Reading a nanobody interface on the ATP synthase epsilon chain

A phenylalanine sits on a strand of the ATP synthase epsilon chain, in a site that mixes hydrophobic, polar and charged side chains. This protein is our target, and the binder is a nanobody of 116 residues.

Target sequence: MADTLKLEIVTPESKIYSEDVEMVTLPGSEGEAGIYPNHVPLMTQVQAGEIVVSRDGNEEIVAIGEGFAEVTGEHVAILTDNAANSGDIDEAAAEQAKAKAEQRLQEGGDISEDEARALNQAVLYSQAQIKAKRRKRG

Starting nanobody: QLQLVESGGGLVQAGGSLRLSCTASGSTNAMGWFRQGPGKEREFVAVISWSGGVKHYVDSVKGRFTISRDNAKNTLYLQMNSLKSEDTAVYYCAAIEPQGSYFSYWGKGTRVTVSS

Predicted starting complex, target first:
């Protein structure tokens, strides 16, 4: 019976998190989903949002863009286009990115369905970065 | 009700290539390919986000298979190169609805047989 699972958070550019953890909470479209050791195998989509990691009696927060979670026994891989540990977040840059995406959405016009979806995900990711930087999860 | 129709399966020699296609009857979020080999449980093969910006493959197919999509045609593809006998399976197209998180729509599958 395992007490931990291996959590990896990976972008195309790098692996930004790799630790044994007690539990991870994923941002799903219908709400948060908790993953514990020995979870049944699962491939699911994650929304841009916060990954909450329980490790050594503490919580850590990682902001992610949209992606996938592959759950296999005692391993969880988060595959995402963007990720940032809360300590690495530039809040001013995240605020600017959010404002820019919101402005483009408000202007409307000839925004394609693909572009609108991308802009909405950018807003969600920027919101997650801002929230992660501003709060302690406890 | 979203419907998914796969095509492109067949018999191929080891080392050969096939391209699978899947046409969706409407809008999707992420899509993916899963497969079920003889006597095995269904397993994940490849997934792709709506934008195409996030792709992931099971380790056994990395470097050999390429997933892609054309959202204007509501079509998902799987290019399968350097095929091996262990790739023999029924391949299923799967999709997540626009506001969902789970693969809840499935095609009937297309059979791929790789002979040695």
């Amino acid at each position: 019976m395992a007490d931990t699972l291996k959590l990896e958070i990976v972008t195309p550019e790098s692996k930004i998190y790799s630790e044994d953890v007690e539990m991870v909470t994923l941002p799903g479209s219908e709400g948060e989903a908790g993953i514990y050791p020995n979870h049944v195998p699962l491939m699911t989509q994650v929304q841009a949002g916060e990954i909450v990691v329980s490790r050594d009696g503490n919580e850590e927060i990682v902001a992610i863009g949209e992606g996938f979670a592959e759950v296999t026994g005692e391993h969880v891989a988060i595959l995402t286009d963007n990720a940032a540990n809360s300590g690495d977040i530039d809040e001013a840059a995240a605020e600017q990115a959010k404002a820019k995406a919101e402005q483009r959405l408000q202007e409307g016009g000839d925004i394609s369905e693909d572009e609108a979806r991308a802009l909405n995900q950018a807003v969600l990711y920027s919101q997650a970065q801002i929230k992660a930087k501003r709060r302690k999860r406890g | 009700q979203l419907q998914l129709v796969e095509s492109g399966g067949g018999l191929v020699q080891a080392g050969g290539s096939l391209r699978l296609s899947c046409t969706a009857s409407g809008s999707t979020n992420a899509m993916g390919w899963f497969r079920q080999g003889p006597g095995k449980e269904r397993e994940f093969v490849a997934v792709i986000s709506w934008s195409g910006g996030v792709k992931h493959y099971v380790d056994s197919v990395k470097g050999r298979f390429t997933i892609s999509r054309d959202n204007a045609k509501n079509t998902l593809y799987l290019q399968m190169n350097s095929l091996k006998s262990e790739d023999t399976a029924v391949y299923y197209c799967a999709a997540i609805e626009p506001q969902g998180s789970y693969f809840s729509y499935w095609g009937k599958g297309t059979r791929v047989t790789v002979s040695s």

Every structure and binding outcome here is computed, and none is measured. Numbering runs sequentially along each chain and follows no antibody scheme. Each round makes one mutation in the running best.

Round 1 is G53->S, at a binder glycine with no lasting hold on the target. In your view, is this a gain or a loss for binding?

Result: Seemingly neither, by prediction, so glycine stays. The serine makes a hydrogen bond to target D81, but that brings no clear advantage in this design.

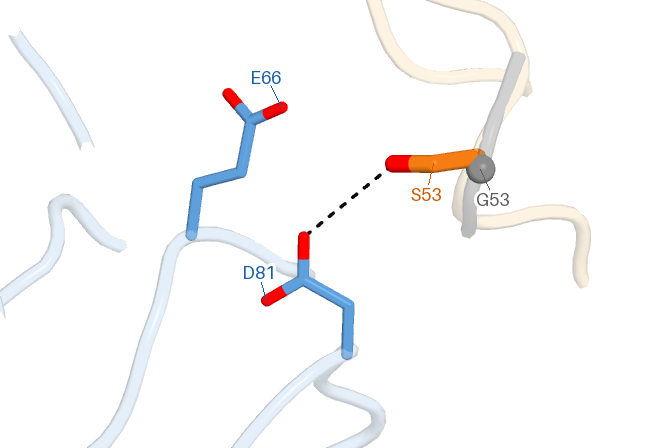
G53->S is shown with the old residue in gray, the new one in orange, and target E66 and D81 in blue. In every panel, a dashed line is a polar contact in that particular model; the description keeps to bonds found in a majority of the models.

Round 2 is S49->N. Binder S49 rests against the target's phenylalanine, F68. Where does the variant stand relative to the running best?

Result: Ahead in predicted binding, and N49 is carried forward. Asparagine keeps the F68 contact and adds a hydrogen bond to target E66. Its longer side chain probably lets it serve both neighbours.

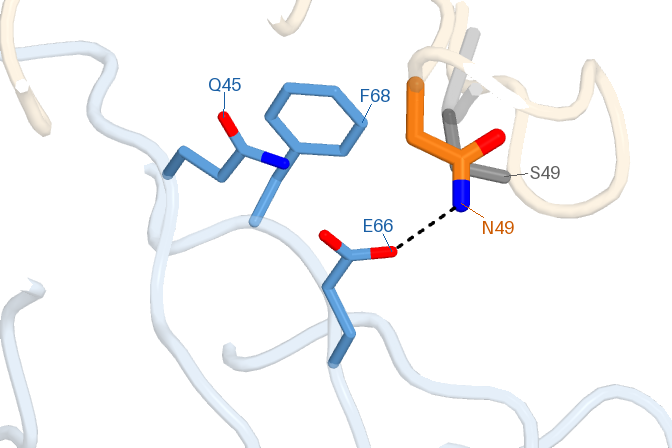
S49->N is shown with target Q45, E66 and F68.

Round 3, N29->Q, lengthens a binder side chain that hydrogen-bonds to target Q45. Is binding worse or better?

Result: Worse, as modelled, so N29 stays. Glutamine keeps the Q45 bond and also bonds to target E66 and R117, but the backbone of binder G100 loses its bond to target S29. The extra length may disturb the neighbouring fit, despite the added partners.

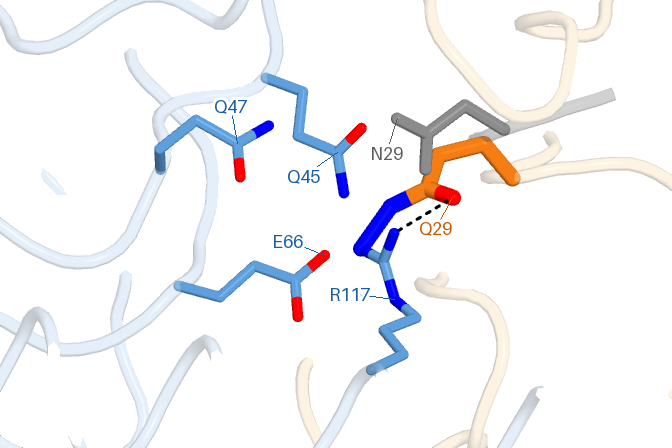
N29->Q is shown with target Q45, Q47, E66 and R117.

Round 4 repeats G53->S, now with N49 in the binder. The glycine still has no stable target partner. How would you summarise the consequence?

Result: Enhanced predicted binding, and S53 is kept. It again bonds to target D81. This time the backbones of binder T28 and A30 also gain bonds to target R117 and Q45 respectively, and binder V54 gains contact with target G67. Only position 49 differs from round 1, so the serine's value appears to depend on N49.

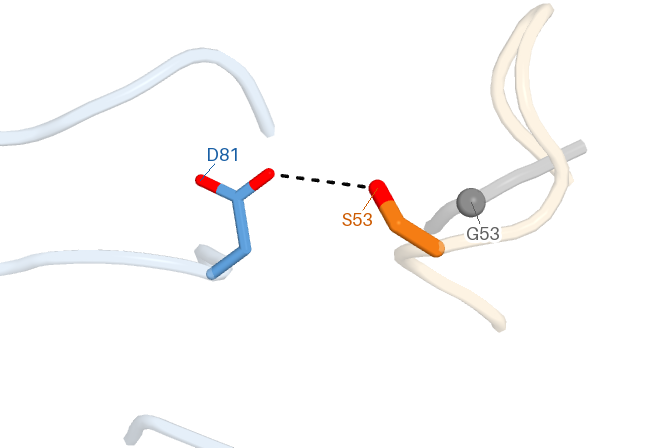
G53->S is shown beside target D81.

Round 5 is A30->G. Binder A30 touches target F68 and bonds through its backbone to target Q45. Is the variant a stronger or weaker binder?

Result: Stronger, by prediction, and G30 joins the running best. It keeps the Q45 bond and gives up F68. Binder N49 now leans on target E66, binder F103 meets target M43, and binder S101 adds a bond to the Q45 backbone. Removing the methyl group may let the surrounding loops settle closer.

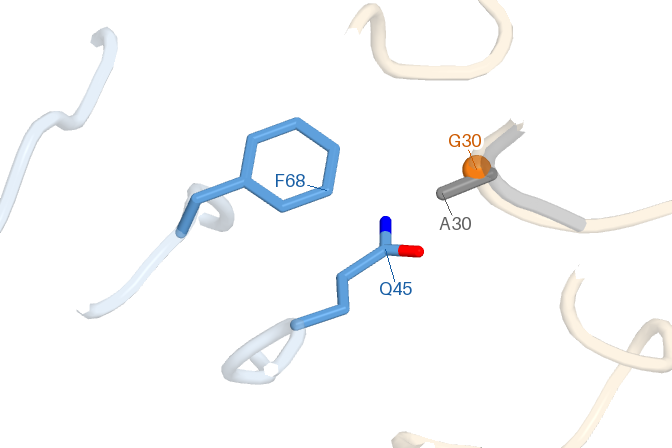
A30->G is shown with target Q45 and F68.

Round 6 is V54->S. Binder V54 nestles among target G67, F68, L79, T80 and D81. Does the mutation weaken binding?

Result: Yes, predicted binding is far weaker, and valine stays. Serine trades all that packing for a hydrogen bond to D81, and binder N49 loses touch with F68. A small polar group probably cannot cover this partly hydrophobic patch as valine does.

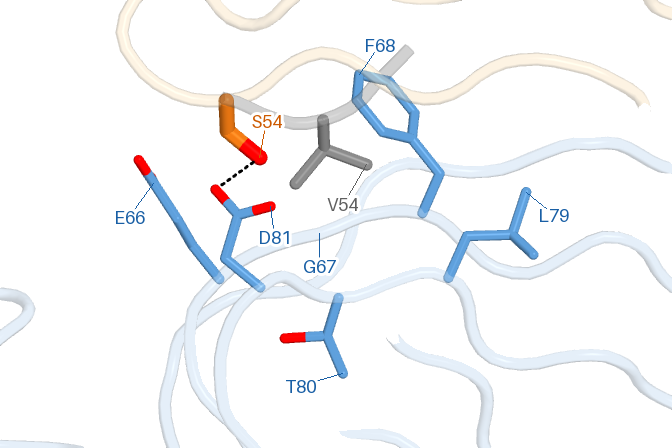
V54->S is shown with target E66, G67, F68, L79, T80 and D81.

Round 7 is H56->Y. Binder H56 hydrogen-bonds to target E70 and lies against target L79. Would you call this a gain or a loss?

Result: A wash in the prediction, so H56 remains. Tyrosine preserves both contacts and adds packing against target M43 and E70. Either polar ring seems able to do the job.

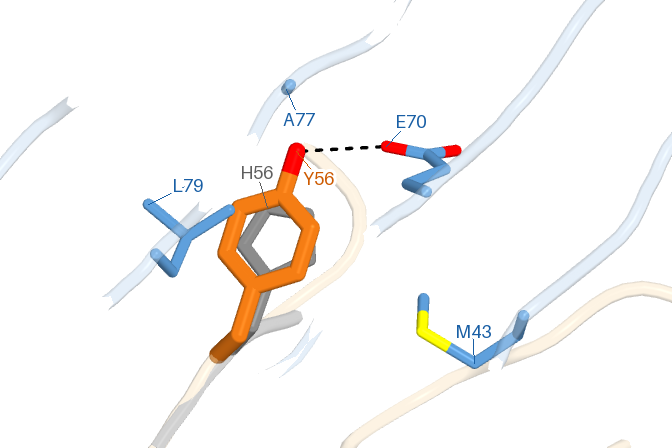
H56->Y is shown with target M43, E70, A77 and L79.

Round 8, N49->S, restores the starting residue. Binder N49 currently bonds to target E66 and presses against both E66 and F68. Where would you place this variant?

Result: Behind the running best in computed binding, so N49 stays. Serine only grazes those two residues. As in round 2, asparagine's reach seems to matter.

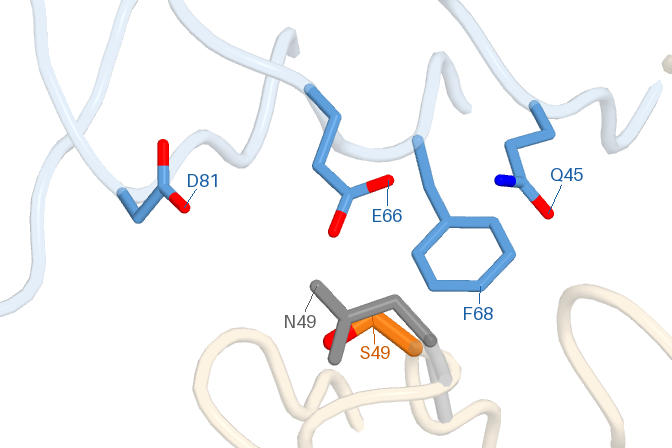
N49->S is shown with target Q45, E66, F68 and D81.

Round 9 is Q99->L. Binder Q99 makes a backbone hydrogen bond to S29 in a target loop. Is binding worse or better with leucine?

Result: Neither, as predicted binding is about unchanged, and Q99 stays. Leucine makes the same bond, probably because a backbone contact asks little of the side chain.

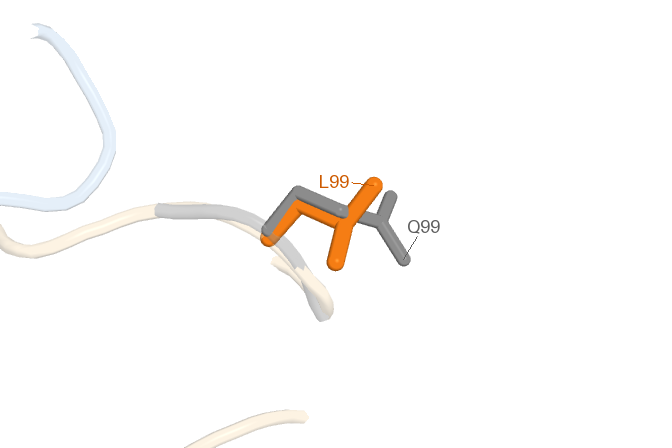
Q99->L is shown with no target residue near enough to draw.

Round 10, N49->H, puts a ring where the binder's asparagine contacts target E66 and F68. How would you sum up the effect?

Result: Greatly reduced predicted binding, and N49 is retained. Histidine keeps E66 but loses F68. Next door, binder W50 gains a bond to E66 while losing its bond to target D114 and its contact with target E113. If serine is too short here, histidine is plausibly too bulky.

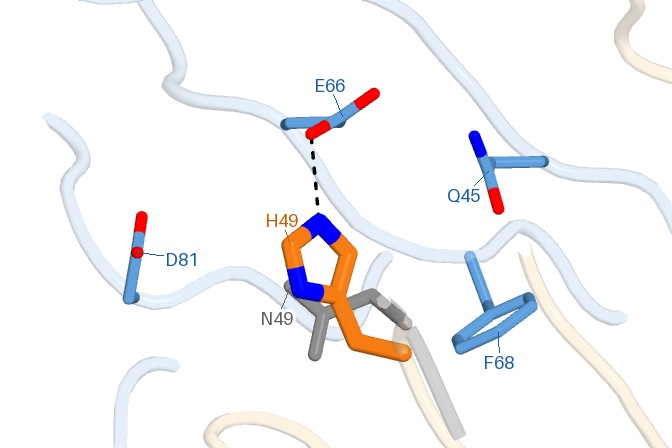
N49->H is shown with target Q45, E66, F68 and D81.

Round 11 is F103->G. The ring of binder F103 lies against target M43 and F68. Is the variant stronger or weaker than the running best?

Result: Far weaker, as modelled, so F103 stays. Glycine scarcely reaches the target, the nanobody shifts position, and binder S27, T28 and G30 lose hydrogen bonds. The ring likely serves as a hydrophobic anchor that keeps other contacts aligned.

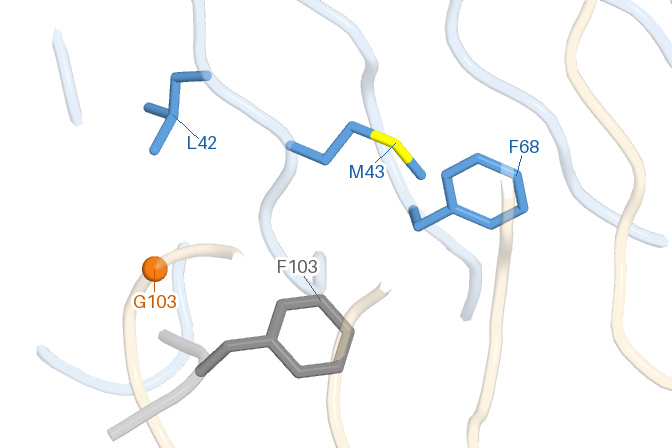
F103->G is shown with target L42, M43 and F68.

Round 12 is S27->T. Binder S27 hydrogen-bonds to E113 and R117 on a target helix. Does threonine make a weaker binder?

Result: No, computed binding is about the same, and S27 stays. Both bonds survive, which suggests that the shared hydroxyl suffices and the extra methyl is tolerated.

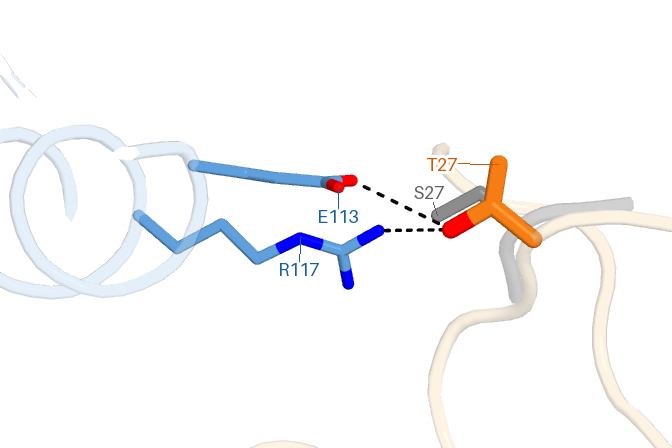
S27->T is shown with target E113 and R117.

Round 13 is S101->Y. Between its side chain and backbone, binder S101 hydrogen-bonds to target S29, T44 and Q45. Do you expect a gain or a loss?

Result: A predicted loss, so serine stays. Tyrosine keeps the backbone bonds to T44 and Q45 and rests against S29 and Q45, but the other bonds disappear. Its hydroxyl probably sits too far out to replace serine's.

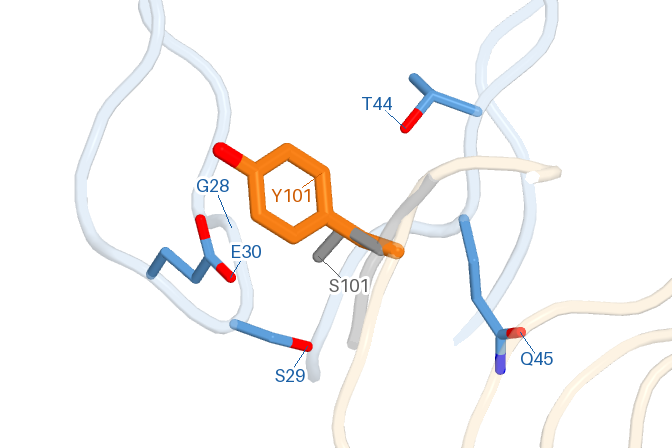
S101->Y is shown with target G28, S29, E30, T44 and Q45.

Round 14, Y102->F, removes the hydroxyl from a binder ring that sits against target L42 and T44. Where does this variant stand?

Result: Level with the running best in the prediction, and Y102 remains. Phenylalanine touches the same residues, so the ring appears to do the work.

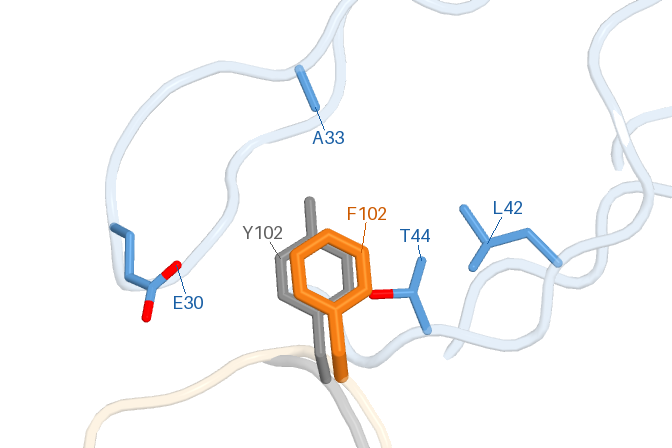
Y102->F is shown with target E30, A33, L42 and T44.

Round 15, N29->F, replaces the binder amide that bonds to target Q45 with an aromatic ring. Is binding worse or better?

Result: Far worse, by prediction, and N29 stays. Phenylalanine leans on target R117 and gives up the Q45 bond, while binder S27 loses its bond to R117. Together with round 3, this suggests a place for a compact polar residue.

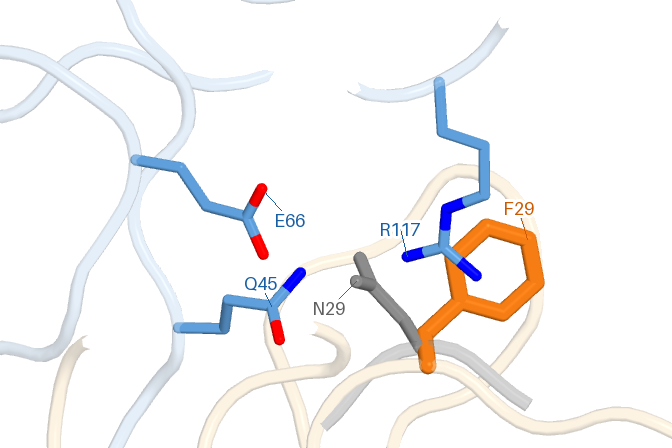
N29->F is shown with target Q45, E66 and R117.

Round 16 is I48->W. Binder I48 only brushes target F68. What is the consequence for binding?

Result: Greatly reduced binding in the model, so I48 stays. Tryptophan hardly touches F68 either, so its own contacts do not explain the drop. Its bulk may distort the nanobody, since binder V47 loses target M43, and binder S27 and T28 lose their bonds to target R117.

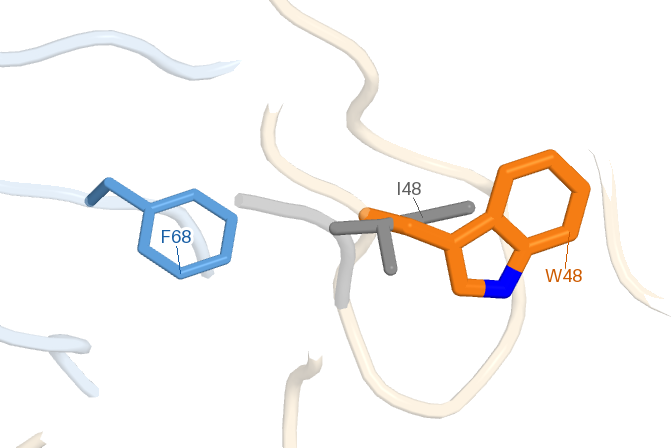
I48->W is shown beside target F68.

The best design overall is the one from round 5, carrying S49->N, G53->S and A30->G. Its predicted binding is far better than that of the start, and its interface is modelled with confidence.

Final sequence: QLQLVESGGGLVQAGGSLRLSCTASGSTNGMGWFRQGPGKEREFVAVINWSGSVKHYVDSVKGRFTISRDNAKNTLYLQMNSLKSEDTAVYYCAAIEPQGSYFSYWGKGTRVTVSS

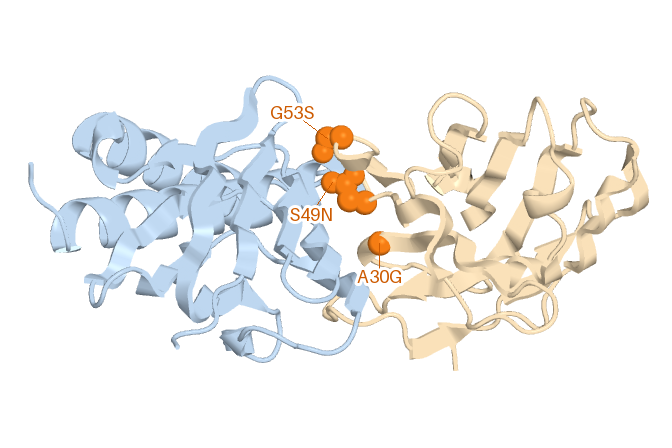
The final complex is shown with the target in pale blue, the binder in pale orange, and the side chains that differ from the start as orange spheres.

What does this target want from a binder? The predictions favor hydrophobic cover over target M43, F68 and L79, with valine at binder position 54 and an aromatic ring at 103. Binder F44 and V47 also lie on this face, and binder W50 meets the target helix, though no round tests these three.

Around that patch, the predictions favor compact polar side chains: binder N29 for target Q45, binder N49 for target E66 and F68, binder S101 for target S29 and Q45, and, with N49 present, binder S53 for target D81. Glycine is preferred to alanine at binder position 30. The binder has more freedom at 27 (serine or threonine), 56 (histidine or tyrosine), 99 (glutamine or leucine) and 102 (tyrosine or phenylalanine).

The predictions argue against stripping the packing from binder position 54 or 103, shortening N49, or adding bulk at 29, 48, 49 or 101. They favor a new hydrogen bond only when the surrounding interface still fits.